Student: The target is the C-terminal domain-containing protein of the Activator of Hsp90 ATPase homologue 1/2-like family, from Flavobacteriales: MKQLEFETEINAAPEKVWETMWSAENYGKWTPGHRYEGNWETASEMRFFDKDNNGMYNRVETHIPNRELKMKHLGWIMAGELDPQNWTDSEVTYFFEPTNSGTLLKIEINALDEFVDFYHGYIPKILANIKELAEN

The starting binder is a nanobody: QLQLQESGPGLVKPSETLSLTCTVSGGSLDSIPFYWSWIRQPPGKGLEWIGHIFGGITTKYNPSLKNRVTISVDTSKNQFSLKLSSVTAADTAVYYCAREYTRNGKIDSRGQGTLVTVSS

This is the structural model for those sequences.
Amino acid sequence: MKQLEFETEINAAPEKVWETMWSAENYGKWTPGHRYEGNWETASEMRFFDKDNNGMYNRVETHIPNRELKMKHLGWIMAGELDPQNWTDSEVTYFFEPTNSGTLLKIEINALDEFVDFYHGYIPKILANIKELAEN
Amino acid sequence: QLQLQESGPGLVKPSETLSLTCTVSGGSLDSIPFYWSWIRQPPGKGLEWIGHIFGGITTKYNPSLKNRVTISVDTSKNQFSLKLSSVTAADTAVYYCAREYTRNGKIDSRGQGTLVTVSS
């Protein structure tokens, strides 16, 4: 396991950044063709799908609107079917910190070693997409 | 219906670069439960893993191929490609592209294969 941290400054209020990321209308704009199912409630499951109905499902550990979202990774989705993994510490946390000019968006990932390089390639790209959408 | 099809020259001269393309239909190359892989079978031998790409981003290669391998993706054409440099007769094989499930490495789909002969 390796702890990863990513951040970007966004010239928009935390509420706007949150809405840009997690509203059903906007989610697929920064993750093109992707969608989710679930209600974000603490202890509930969220399911995240690509355009082939593959993806991941997670348990919500912390949900503080406009401030913090923490999810524990539970497993894969394979053509719509859940495939539980024996992951004990794999998780992601999103922080939305107010600043004088907007938001400092932070993403912390406790990553399985085999996915560290993927996160280093992927997360900066989605942060750039989120920044673009939230600022415009 | 996921389909994979290899294409490229069937004859390559020694010391040149072998170049193949896998065209994928019915699946996305950035889908995260899967590796998209190149494998080969030399005459009279078993299958040998060449390398894969994961999530359309991360590549991993067989160390025995001594950094001669490059795998790349063209998402606009839904294709991934193999380049194997400095080939010798030992690189003569049937080459396959495949999709592997990341959980267990199981190949759940594979192309029909294309023979590449390395000869003067």

Where do they meet?

Tutor: The binder's CDR1 and CDR3 sit against strands and loops bearing the target's hydrophobic Met56, Trp76 and Met78 and polar Asp50, Asp52, Asn54 and Asp83. CDR2 meets a helical surface around target Phe118. Numbering is sequential along each chain, not an antibody scheme. All structures and effects on binding here are computed rather than measured.

Student: What does the binder mutation I57T do? Ile57 in CDR2 rests against target Phe118, Gly121 and Tyr122.

Tutor: The variant scores far below the starting design. Thr57 only grazes target Phe118 and Lys125, while binder Thr58 loses its hydrogen bond to the Phe118 backbone and leans on target Asp117. A smaller, polar side chain probably cannot cover this hydrophobic patch.

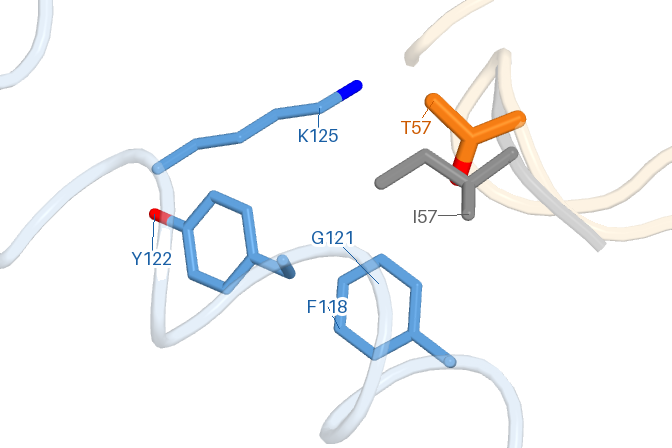
I57T near target Phe118, Gly121 and Tyr122, with the old side chain gray, the new one orange and target residues blue. Here and below, any dashes link polar atoms that lie close in one sampled model; a bond that most other predictions lack is treated as absent in the text.

Student: In CDR3, Arg103 forms a salt bridge with target Asp83. How does R103Y fare?

Tutor: It ranks lower. Tyr103 lies against target Met78 instead, and binder Tyr101 loses its contact with target Trp76 and its hydrogen bond to Asp83. The cost may come from unsettling Tyr101 as much as from the missing salt bridge.

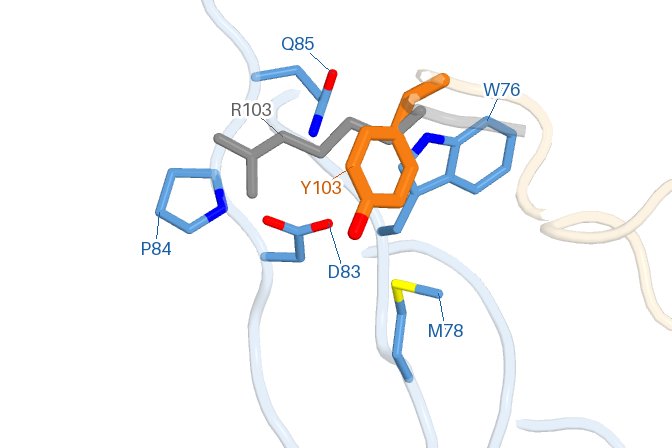
R103Y beside target Trp76, Met78 and Asp83.

Student: Back at Ile57, on target Phe118, Gly121 and Tyr122, what about I57V?

Tutor: That ranks far worse. Val57 retains only Gly121, although binder Thr58 picks up target Asp117. Valine is hydrophobic but about threonine's size, so both variants suggest that isoleucine's reach matters.

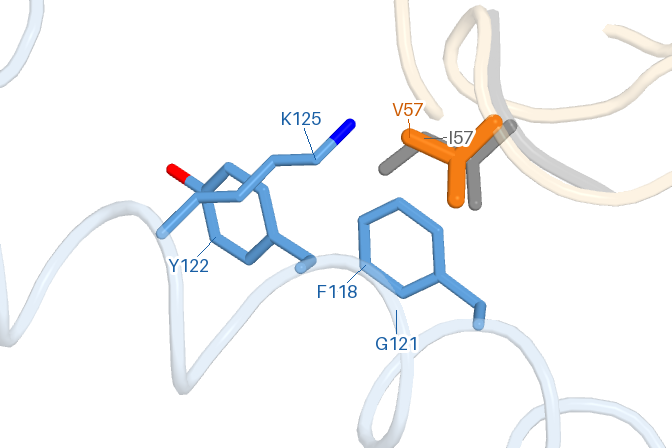
I57V with target Phe118, Gly121 and Tyr122.

Student: Gly55 in CDR2 just brushes target Phe118. What happens with G55V?

Tutor: It is computed to be strongly unfavorable. Val55 finds no lasting contact, binder Ile32 leaves target Met56, and binder Thr58 loses its hydrogen bond. Glycine may permit a loop shape or close fit that a branched side chain prevents.

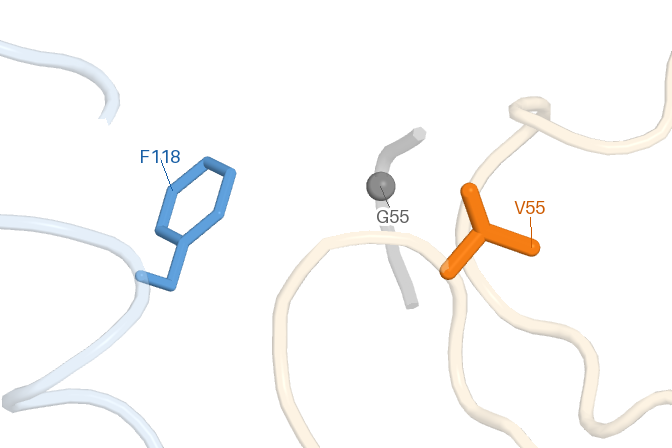
G55V next to target Phe118.

Student: And G27D, in CDR1, where Gly27 lightly touches target Asp52?

Tutor: It is expected to hurt. Asp27 hydrogen bonds to target Asn54, and binder Ser28 to target Lys51, but the new carboxylate sits near target Asp50 and Asp52. Repulsion between like charges plausibly outweighs the added bonds.

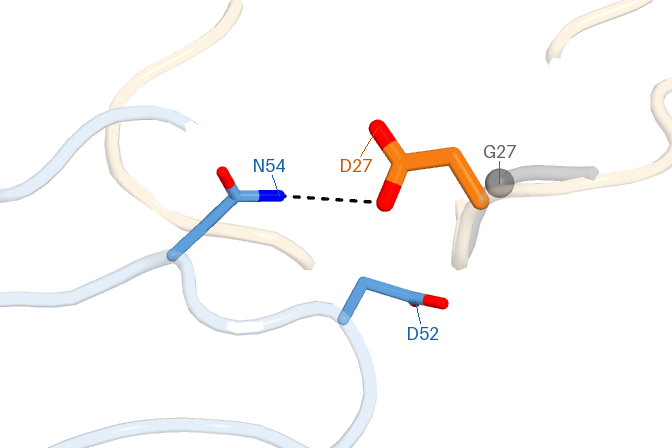
G27D alongside target Asp52 and Asn54.

Student: Thr58 in CDR2 hydrogen bonds to the backbone of target Phe118. How does T58E compare?

Tutor: It scores below the start, which is still the running best. Glu58 trades that bond for packing against target Asp117 and Phe118, and binder Pro33 loses target Asn54. Placing a negative charge beside Asp117 is the likely penalty.

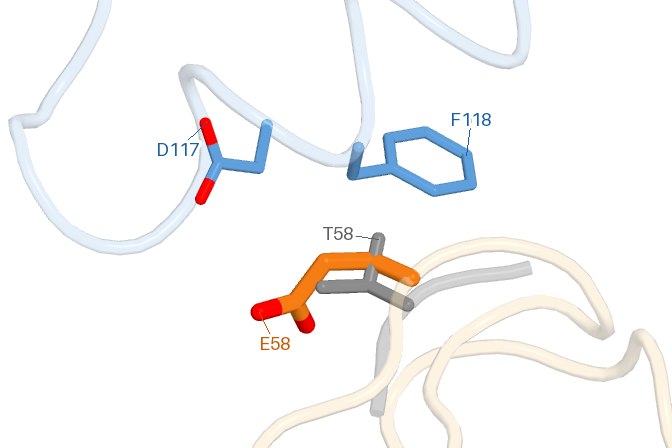
T58E near target Asp117 and Phe118.

Student: Phe34 in CDR1 rests on target Met78. What does F34L do?

Tutor: This variant ranks higher and becomes the running best. Leu34 still meets Met78, while binder Pro33 no longer does. Leucine is a reasonable partner for methionine's nonpolar side chain, but the contacts do not explain the gain.

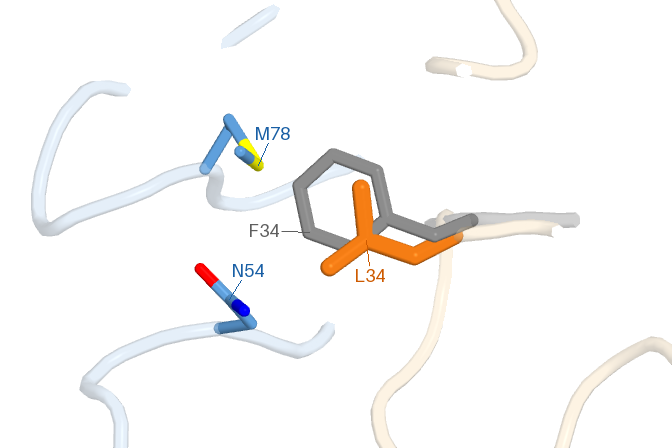
F34L with target Asn54 and Met78.

Student: With Leu34 carried forward, Tyr101 in CDR3 touches target Met78 and hydrogen bonds to target Asp83. What about Y101F?

Tutor: It ranks worse. Phe101 keeps Met78 but lacks the hydroxyl that bonds to Asp83, and binder Leu34 slips off Met78. That hydroxyl probably helps anchor the loop.

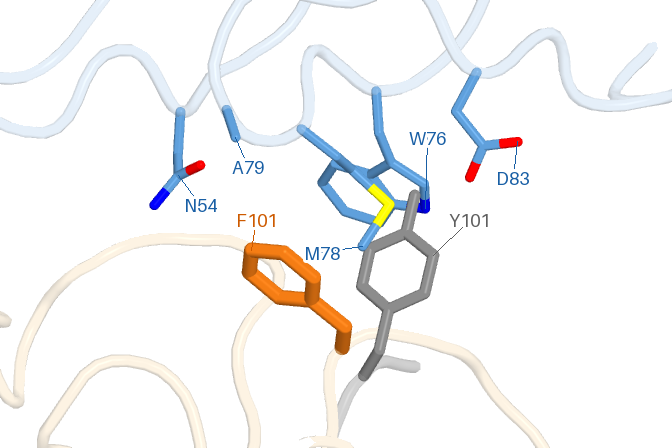
Y101F among target Trp76, Met78 and Asp83.

Student: Pro33 in CDR1 now lies against target Asn54 and Trp76. How does P33D come out?

Tutor: Far below the running best. The variant cannot be placed reliably on the target, so its contacts are unknown. Losing proline's rigidity and putting a charge beside an aromatic ring could both contribute.

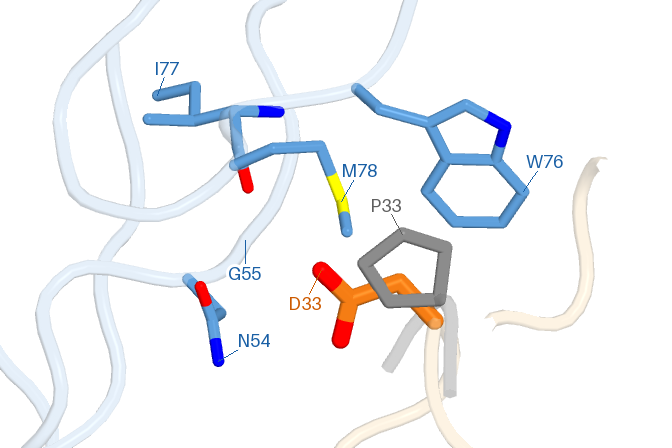
P33D near target Asn54, Trp76 and Met78.

Student: What of T58S, again replacing the threonine bonded to the backbone of target Phe118?

Tutor: It is computed to be favorable, and joins Leu34 in the running best. Ser58 nestles against target Asp117 and Phe118 without that bond. Elsewhere, hydrogen bonds appear from binder Ser28 to target Lys51 and from binder Tyr35 to target Glu114. A small, neutral residue may let the binder settle without glutamate's repulsion.

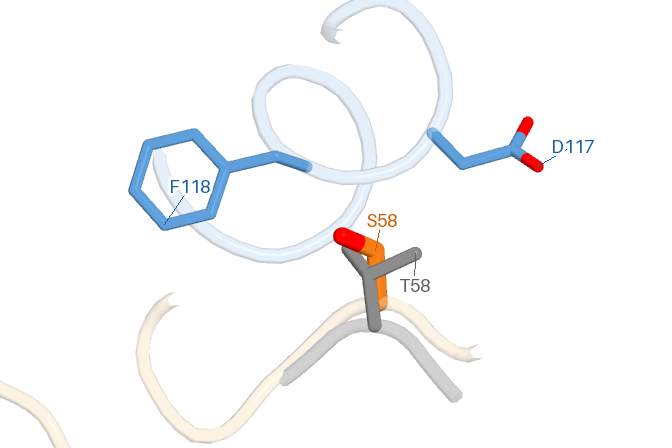
T58S beside target Asp117 and Phe118.

Student: In this running best, binder Arg103 lies against target Glu114 rather than Asp83. What does R103A do?

Tutor: It ranks better, so Ala103 is carried forward too. Alanine only skims target Trp76, Asp83 and Gln85, but binder Tyr101 regains Trp76 and binder Thr102 hydrogen bonds to it. Removing bulk seems to let these neighbors approach, which would also fit tyrosine's poor showing here.

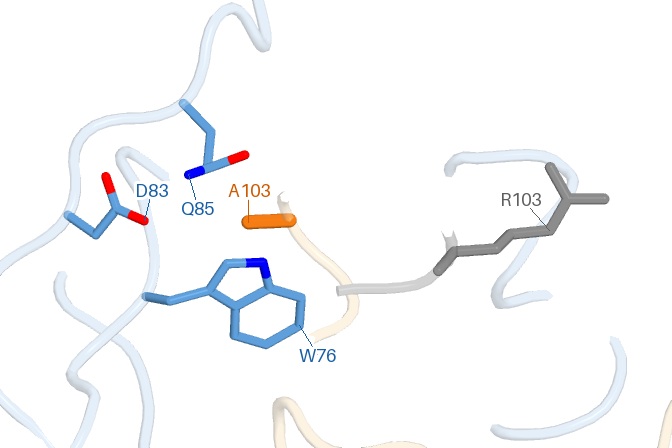
R103A with target Trp76, Asp83 and Gln85, the old binder superimposed on the new pose.

Student: Ser31 in CDR1 hydrogen bonds to target Asp50 and Asn54. How does S31R fare?

Tutor: It scores far below the running best, with no dependable placement on the target. Although the nearby aspartates might attract arginine, it is probably too long for the spot where serine makes its bonds.

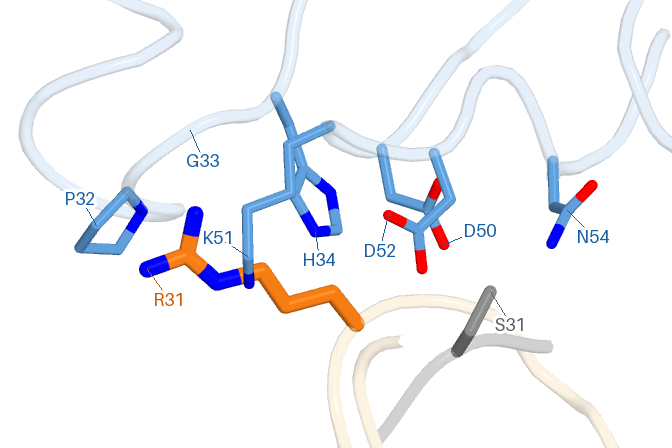
S31R overlaid on the earlier design's pose, near target Asp50, Asp52 and Asn54.

Student: And G27Y, at the binder glycine that grazes target Asp52?

Tutor: That is expected to hurt greatly. The modelled complex is too uncertain to assign contacts. With aspartate also unfavorable, this position may need glycine's small size or backbone freedom.

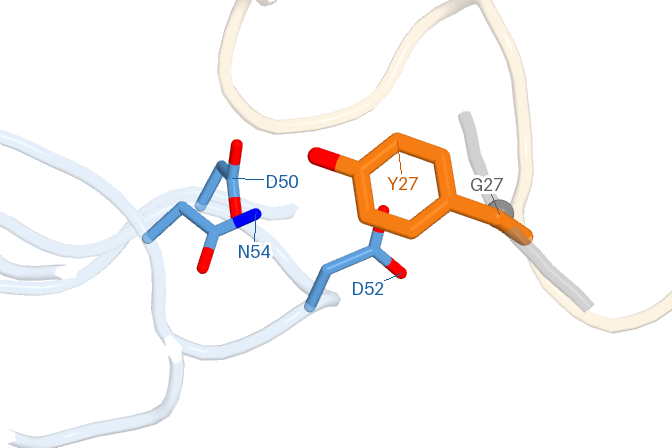
G27Y overlaid on the earlier design's pose, beside target Asp50, Asp52 and Asn54.

Student: Returning to Ser31 and its bonds to target Asp50 and Asn54, what about S31K?

Tutor: It ranks far lower, again without a trustworthy pose. Lysine and arginine together suggest that an opposite charge cannot replace a short, well-placed hydroxyl here.

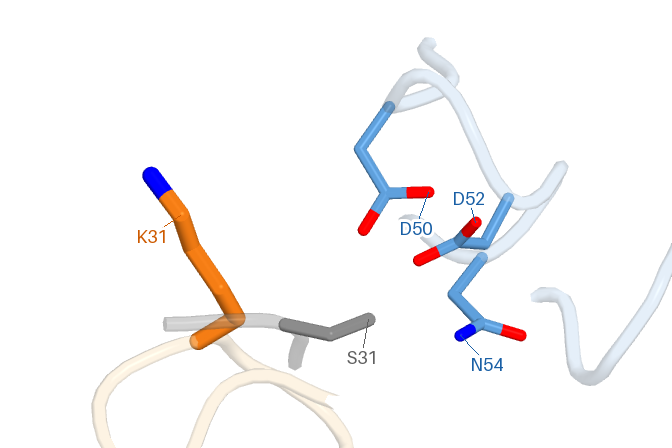
S31K with target Asp50, Asp52 and Asn54.

Student: Ile32 in CDR1 now sits against target Gly55, Met56 and Trp76. What happens with I32F?

Tutor: The mutation is computed to be unfavorable. Phe32 leaves those residues for target Phe118. The rigid ring presumably fits poorly in the space that isoleucine fills.

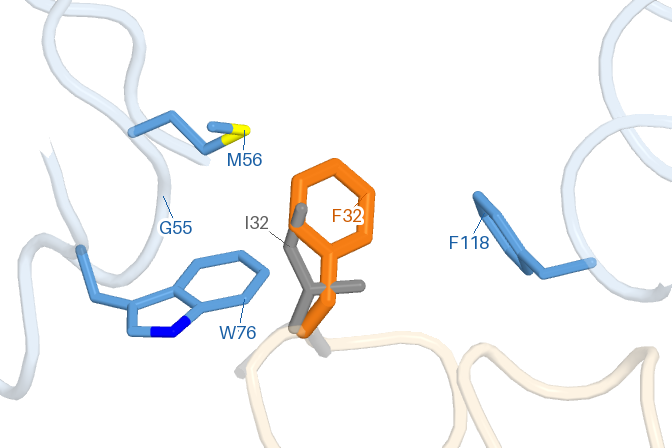
I32F among target Gly55, Met56, Trp76 and Phe118.

Student: Binder Leu34 contacts target Met78. How does L34Y compare?

Tutor: It scores about level, and the running best keeps leucine. Tyr34 also rests on Met78, so the position appears to have room for a ring.

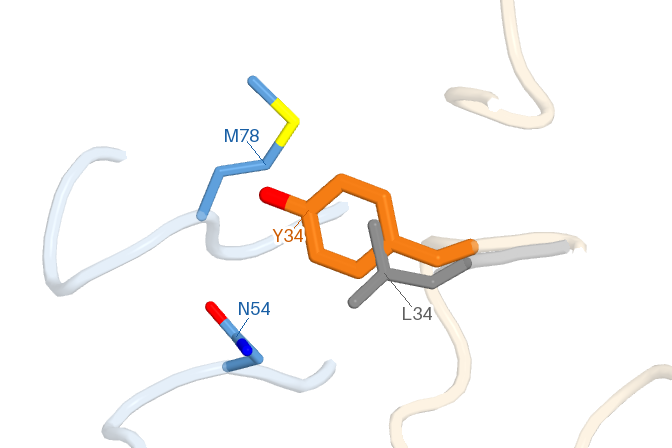
L34Y near target Asn54 and Met78.

Student: And L34K, replacing that same leucine on target Met78?

Tutor: It ranks worse. Lys34 still reaches Met78, so the contacts alone do not account for the drop. Its charge may be costly beside a nonpolar surface.

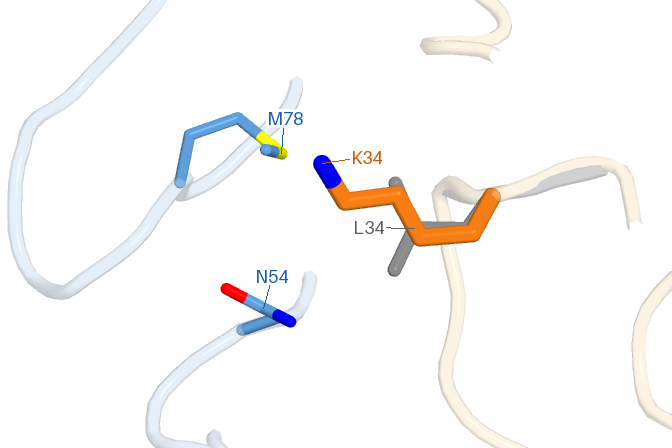
L34K beside target Asn54 and Met78.

Student: Which design is best overall?

Tutor: The one carrying F34L, T58S and R103A, which scores far above the start and has a confidently predicted interface: QLQLQESGPGLVKPSETLSLTCTVSGGSLDSIPLYWSWIRQPPGKGLEWIGHIFGGISTKYNPSLKNRVTISVDTSKNQFSLKLSSVTAADTAVYYCAREYTANGKIDSRGQGTLVTVSS

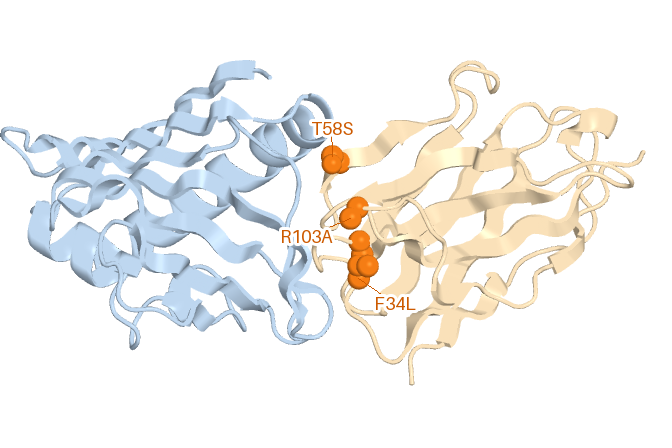
The final complex, with the target pale blue, the binder pale orange and the side chains changed by F34L, T58S and R103A as orange spheres.

Student: What does this target want from a binder?

Tutor: The predictions favor closely fitted hydrophobic side chains: binder Ile32, Pro33 and Leu34 across target Met56, Trp76 and Met78, and binder Phe54 and Ile57 on the helical surface around target Phe118. Tyrosine serves about as well as leucine at 34. Around these, they favor neutral hydrogen bonding groups: binder Ser28 to target Asp52, Ser31 to target Asp50 and Asn54, Tyr101 to target Asp83, and Thr102 to target Trp76. Small residues rank best at binder positions 58 and 103, perhaps by letting other residues engage.

In the binder, the predictions argue against shortening Ile57, enlarging Ile32, dropping the Tyr101 hydroxyl, or replacing Gly27 or Gly55. They also disfavor acids at 27, 33 and 58, and long basic side chains at 31 and 34, even though the target's site is rich in aspartates.